# Nanobody variants against diphthamide biosynthesis protein 3

Target, diphthamide biosynthesis protein 3: MSVFHDEVEIEDFEYDEETETYSYPCPCGDRFLITREDLENGEDVATCPSCSLIVRVIYDQVRMGSA

Starting nanobody (numbered sequentially, like the target): EVQLVESGGGLVQAGDSLRLSCTASGRTSSIEYLAWFRQAPGKEREFVSVIDAIIGKPDYADSVRGRFSISADSAKNTVYLQMNSLKPEDTAVYYCAVSLKYSARLQRSAEGYDHWGQGTQVTVSS

This is the structural model for those sequences.
């Protein structure tokens, strides 16, 4: 089920401050999306709203107060 | 409230290295990014480096890129600034700052930071 199209560094995503959403081009012509809230919660999968493709998002959280 | 305490400042010679520490306490789980700024006498406070606490991405002012390195130890609630190849121009009071609200646009501006430490003096003799 979780067959990733690619693994992409979060630095390669474009950030939209209005929607607080990171995006990356999808082969289908739309964009893979992951929100900043998703990343704060530890999510590492960006999805495309137009197709079934997913990418793994590579980042290294250094959040304070975490155990 | 978040409290920040800097340490590690001192007097060194040009070419030396120094590591600053900033330890956060209080409501630290809300921190979105942590930064270092510096202020030399008679000058405006200037951005040095920032680290995004959520994605772990560092950024640097051009004047320090390649010489300074920011890192964090989340278990210790501490951010570090490793300063290598120090120059007399690096002489300043160094301030740790944090923001509890994310703004990609304001990360390099003092305006984007709500909580500041007391500062630690770094003096680089020629």
């Amino acid at each position: 089920m979780s067959v990733f199209h690619d693994e992409v560094e979060i630095e390669d995503f474009e950030y939209d401050e209005e929607t607080e959403t990171y995006s990356y081009p999808c082969p289908c012509g739309d964009r893979f999306l992951i929100t900043r809230e998703d990343l704060e919660n530890g999510e590492d999968v960006a999805t495309c709203p137009s197709c079934s493709l997913i990418v793994r998002v590579i980042y290294d959280q250094v959040r304070m107060g975490s155990a | 409230e978040v409290q920040l305490v800097e340490s590690g400042g001192g007097l060194v010679q040009a070419g030396d290295s120094l590591r600053l520490s900033c330890t956060a306490s209080g409501r630290t789980s809300s921190i979105e990014y942590l930064a270092w700024f510096r202020q030399a006498p008679g000058k405006e406070r200037e951005f040095v480096s920032v680290i995004d606490a959520i994605i772990g991405k560092p950024d640097y002012a051009d004047s320090v890129r390649g010489r300074f390195s920011i890192s964090a130890d989340s278990a210790k609630n501490t951010v570090y600034l490793q300063m290598n190849s120090l120059k007399p121009e690096d002489t300043a009071v160094y301030y740790c700052a944090v923001s509890l609200k994310y703004s990609a646009r304001l990360q390099r501006s003092a305006e984007g930071y709500d909580h500041w430490g007391q500062g630690t003096q770094v003096t680089v003799s020629s």

All structures and binding changes described here come from computational prediction, not from experiment.

## 1. I54F/R105N

I54F/R105N scored far below the starting design. In the parent, I54 of CDR2 rested against target R36, L39, E40 and R63, and R105 of CDR3 formed a salt bridge with target E17. The variant could not be placed reliably on the target. Phenylalanine may be too bulky for the first site, and asparagine cannot supply the charge at the second, but their effects were not separated.

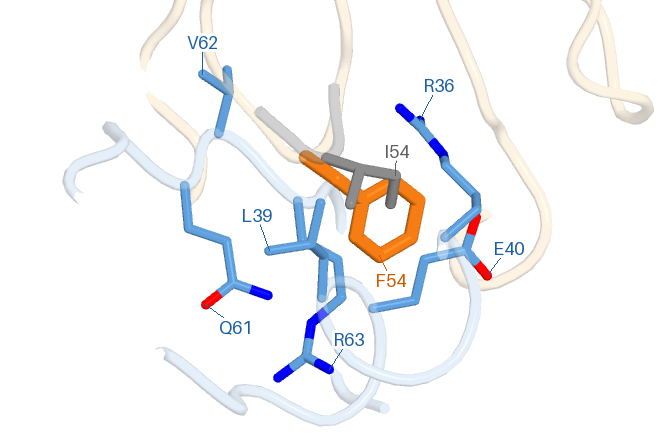
I54F near target R36, L39, E40 and Q61 to R63, with the old side chain in gray, the new one in orange and target residues in blue. Throughout, dashed lines are the polar contacts of just the one model drawn; the text follows the consensus of the predictions, so the two can differ.

## 2. I51V/G56R

The CDR2 pair I51V/G56R gave a large predicted loss. Binder I51 had leaned on target V62, while G56 grazed target D60 and V62. No dependable binding mode emerged for the variant. Arginine might seem a natural partner for D60, but a long side chain may not fit where glycine lay so close, and the shorter valine may also have cost some packing.

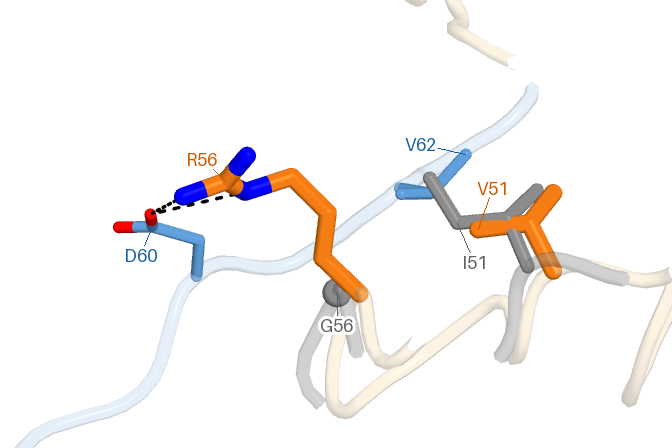
G56R and I51V, shown with target D60 and V62.

## 3. A53F/K101E

With A53F/K101E the modelled interface improved, and this variant became the parent. In CDR2, A53 had made backbone-to-backbone hydrogen bonds with target V62 and R63. F53 kept the bond to V62 and laid its ring against target V62 and M64, while framework S74 gained a hydrogen bond to the target's R63 backbone. Binder I31 and L34 lost contact with M64, as did I51 with V62.

The ring plausibly took over the covering of this hydrophobic patch. CDR3 position 101 had no persistent contact as lysine or glutamate, though its charge reversal may have contributed.

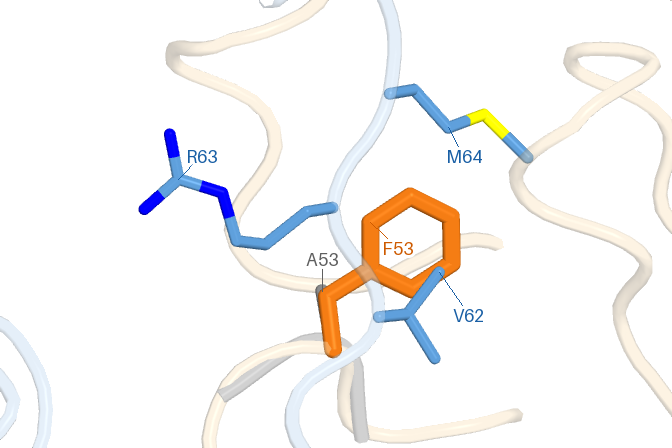
A53F beside target V62, R63 and M64.

## 4. T28N/S29G/G56S

T28N/S29G/G56S was computed to be unfavorable. In CDR1, T28 had hydrogen-bonded to the backbone of target G65, whereas N28 only brushed target G65 and S66. G29 gave up the serine's light touch on target M64, and binder S74 lost its bond to target R63. In CDR2, S56 drew closer to target D60 and formed a backbone hydrogen bond with it. That addition apparently did not make up for the looser hold on the target's C-terminal tail.

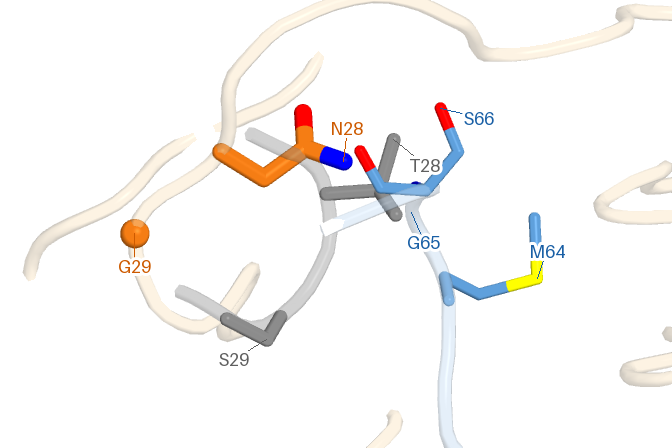
T28N and S29G with target M64, G65 and S66, the old binder superimposed on the new pose.

## 5. F53G/I54V

The modelled interface deteriorated sharply with F53G/I54V in CDR2. Without the ring, G53 only skimmed target V62, R63 and M64. Its backbone bond to V62 disappeared, along with the bond from binder S74 to R63. V54 still met target R36, L39 and E40, and binder I55 gained contacts with target L39 and Y59 and a backbone bond to D60. Because valine preserved the isoleucine's contacts, the missing ring and glycine's flexibility are the likelier causes.

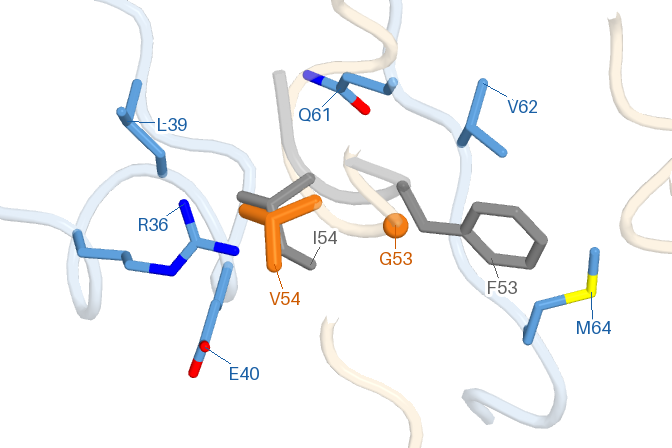
I54V and F53G among target R36, L39, E40, Q61, V62 and M64.

## 6. E32S/D52Y/F53Y

E32S/D52Y/F53Y was predicted to be very harmful. Both E32 in CDR1 and D52 in CDR2 had formed salt bridges with target R36, although E32 also lay near the like charge of target E40. The substitutions removed both carboxylates and added a hydroxyl to the ring that covered target V62 and M64. The variant's position on the target was left uncertain. Depriving R36 of its acidic partners is a reasonable explanation, as is crowding by Y52.

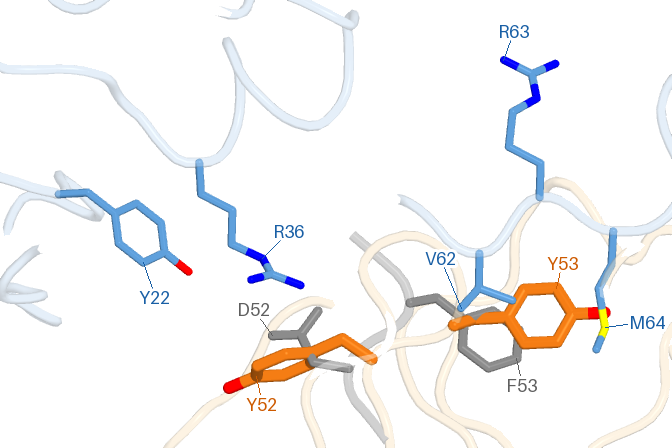
D52Y and F53Y with target Y22, R36 and V62 to M64, the variant superimposed on the earlier design's pose.

## 7. E32Q/S99A/S103A

E32Q/S99A/S103A brought a predicted gain and was carried forward. Binder Q32 exchanged the glutamate's salt bridge for hydrogen bonds to both target R36 and E40. An amide can donate and accept hydrogen bonds, so it suits neighboring opposite charges and should remove the repulsion from E40.

In CDR3, neither serine had held a stable contact in the parent. A99 made none either, and A103 lightly touched target E17. Binder A104 gained a backbone hydrogen bond to E17, R105 recovered the salt bridge to E17 seen in the starting design, and the I54 backbone bonded to target Q61. The gain could have come from either loop or from both.

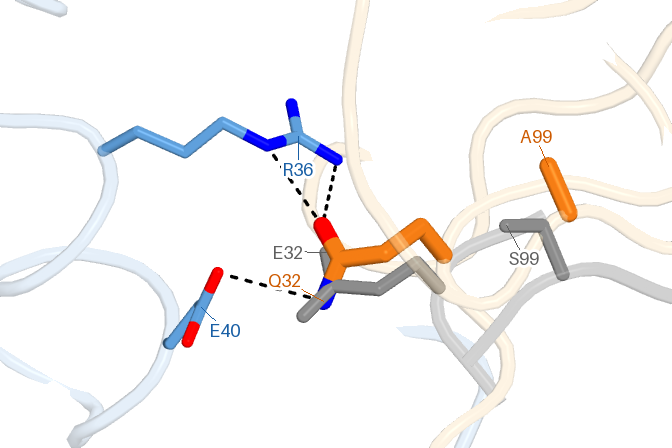
E32Q and S99A, shown with target R36 and E40.

## 8. F53A/E101R/A103S

F53A/E101R/A103S scored far below the parent, and no convincing complex was predicted. The substitutions took the CDR2 ring off target V62 and M64, restored a positive charge at noncontacting CDR3 position 101, and returned serine to position 103 beside target E17. Loss of the ring is the most direct suspect. However, the starting design docked with A53, S103 and a basic residue at 101, so the surrounding sequence or arginine itself probably mattered too.

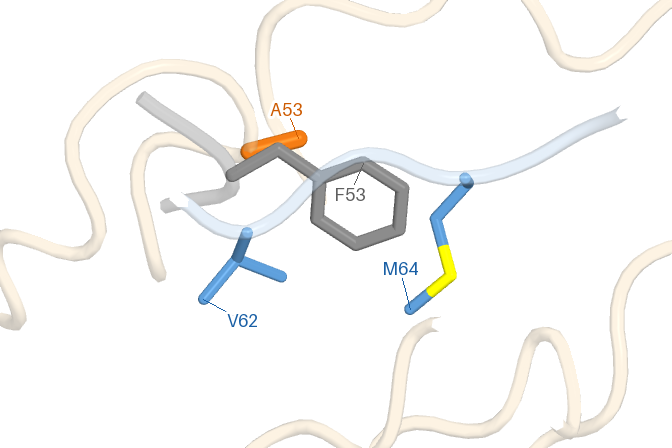
F53A beside target V62 and M64.

## 9. Y33L

Y33L alone was predicted to be helpful, and the variant became the new parent. This CDR1 position had no lasting contact with the target as either tyrosine or leucine, so the contacts do not explain the gain. An indirect effect on the loop that presents binder Q32 is possible.

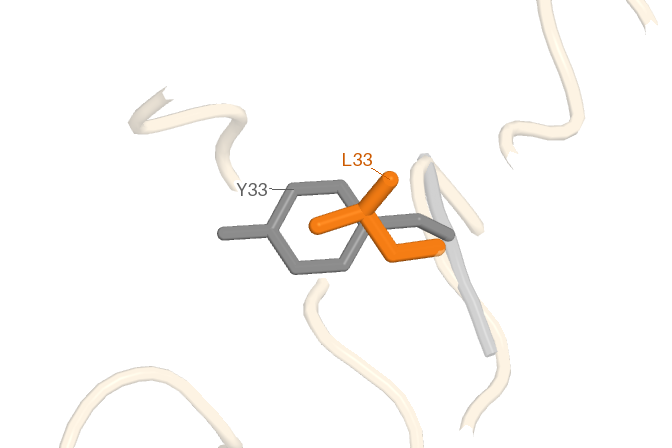
Y33L, with no target residue close enough to be drawn.

## 10. I54L/Y102S

A large predicted loss followed I54L/Y102S. Binder I54 had nestled against target R36, L39 and E40, and Y102 of CDR3 had lain against target Y15 and R36. The variant had no well-defined pose. Serine cannot replace the broad surface of an aromatic ring, and leucine branches at a different carbon from isoleucine, so packing may have suffered at both places around R36.

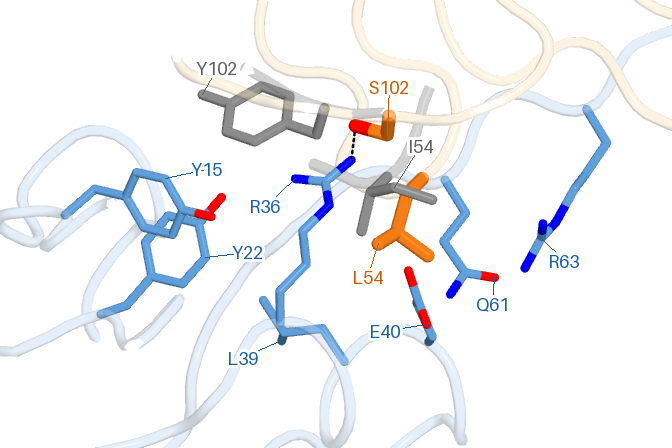
I54L and Y102S among target Y15, Y22, R36, L39, E40, Q61 and R63.

## 11. R105K

R105K in CDR3 was computed to be strongly unfavorable. K105 still touched target E17 and made a backbone hydrogen bond to it, but the salt bridge was gone. Positive charge alone was therefore not enough in the model. Arginine's reach and its flat guanidinium group, which can engage both oxygens of a carboxylate, probably account for the difference.

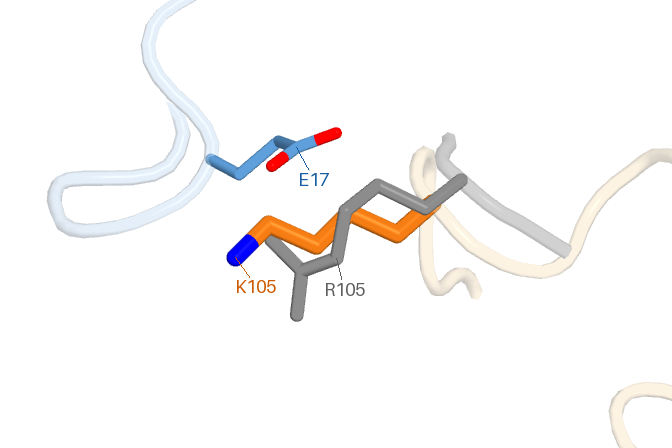
R105K beside target E17.

## 12. I54L/Y102L

I54L/Y102L scored far below the parent and again yielded no trustworthy pose. Leucine kept binder position 102 hydrophobic, but lacked the flat ring that had met target Y15 and R36. That may point to a need for an aromatic residue. Since this variant and variant 10 shared I54L, however, a poor fit of leucine against target R36, L39 and E40 could also explain both.

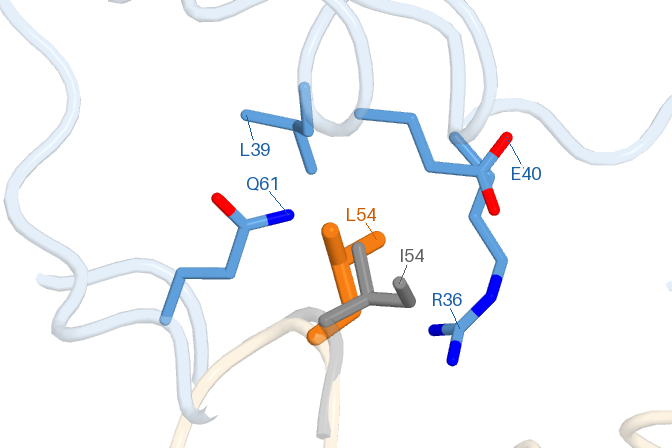
I54L near target R36, L39, E40 and Q61.

## 13. F53V/I54Q

F53V/I54Q made the modelled interface deteriorate severely, to the point that the binder's placement became unreliable. Valine offered much less surface to target V62 and M64 than the ring had. Glutamine put a polar amide where isoleucine had met target L39, R36 and E40. Both changes probably weakened CDR2's hydrophobic packing, in unknown proportions.

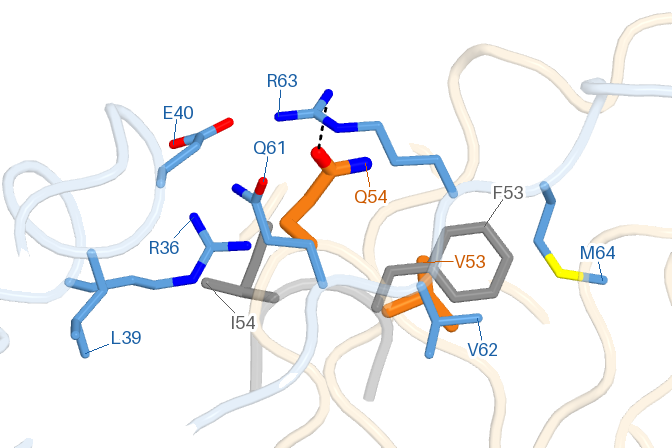
I54Q and F53V with target R36, L39, E40 and Q61 to M64.

## 14. K57R

K57R was predicted to be harmless but no real improvement, and the parent was kept. Both lysine and arginine at this CDR2 position lay against target E11 without a salt bridge, which may be why they were interchangeable here. Binder G56 gained a backbone hydrogen bond to target D60, with no evident benefit.

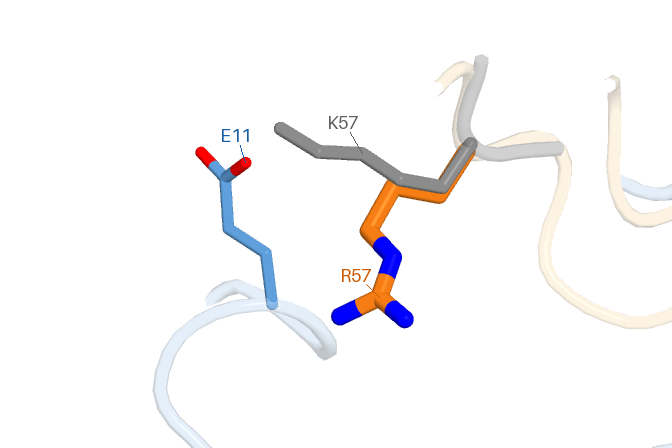
K57R beside target E11.

## 15. Y102R

On its own, Y102R produced a large predicted loss, with no credible docking arrangement. The binder's tyrosine had contacted target Y15 and R36, and arginine would bring a positive charge next to R36 while removing the ring. Repulsion may have contributed, but loss of aromatic packing is the explanation that also fits the serine and leucine variants.

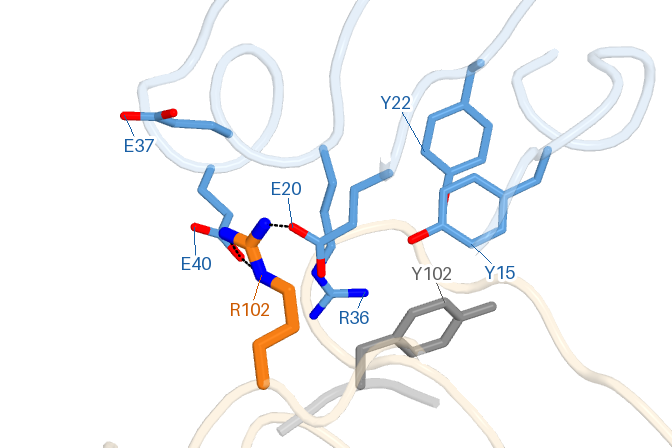
Y102R among target Y15, E20, Y22, R36, E37 and E40.

## 16. F53Y

F53Y scored below the parent, which was retained. Binder Y53 kept the backbone bond to target V62 and the packing against V62 and M64, and binder I51 regained contact with V62. These contacts do not account for the loss. One possibility is that the added hydroxyl was costly to accommodate in a nonpolar setting.

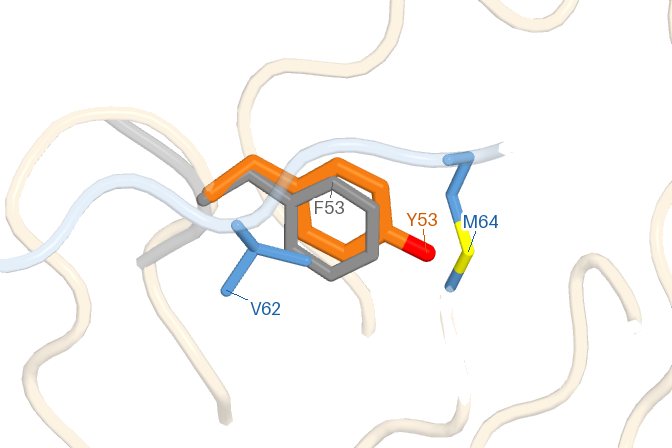
F53Y beside target V62 and M64.

## The final design and what the target favors

The best design was variant 9, which carried E32Q/Y33L/A53F/S99A/K101E/S103A. It scored far above the starting nanobody, and its interface was predicted with confidence.

Final sequence: EVQLVESGGGLVQAGDSLRLSCTASGRTSSIQLLAWFRQAPGKEREFVSVIDFIIGKPDYADSVRGRFSISADSAKNTVYLQMNSLKPEDTAVYYCAVALEYAARLQRSAEGYDHWGQGTQVTVSS

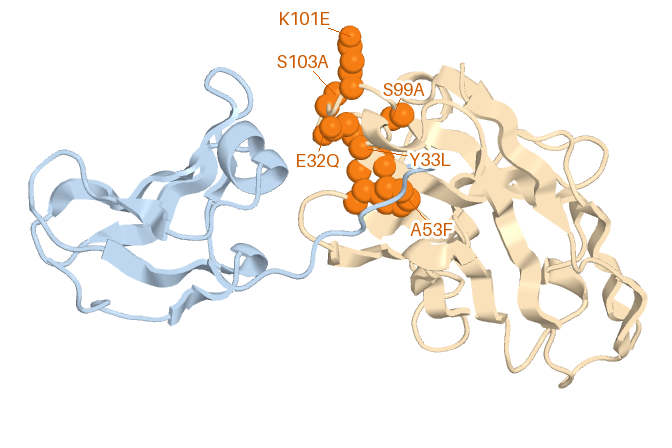
The whole final complex, with the target in pale blue, the binder in pale orange and side chains that differ from the start as orange spheres.

On the target's C-terminal tail, the predictions favor a large nonpolar ring over V62 and M64. Binder F53 supplied it, together with a backbone bond to V62. Tyrosine was less favorable, and every variant that shrank this residue fared much worse, though always with other substitutions. Binder T28 and framework A72, S74 and N77 completed the hold on the tail.

Around target R36, the predictions favor acidic D52 as a salt-bridge partner, neutral Q32 bridging R36 and E40, hydrophobic I54 reaching L39, and aromatic Y102 against R36 and Y15. Of these binder positions, only 102 was changed in isolation. Target E17 is best met by arginine at binder position 105, supported by the A104 backbone. Binder I55 covered target I10, and position 57 accepted lysine or arginine beside target E11.

The predictions argue most directly against lysine at binder position 105, arginine at 102 and tyrosine at 53. More tentatively, they discourage replacing D52 or I54, adding bulk at G56, or placing an acid next to target E40. New backbone bonds to target D60 never came with a predicted gain, whereas a substitution away from the contact surface, Y33L, did.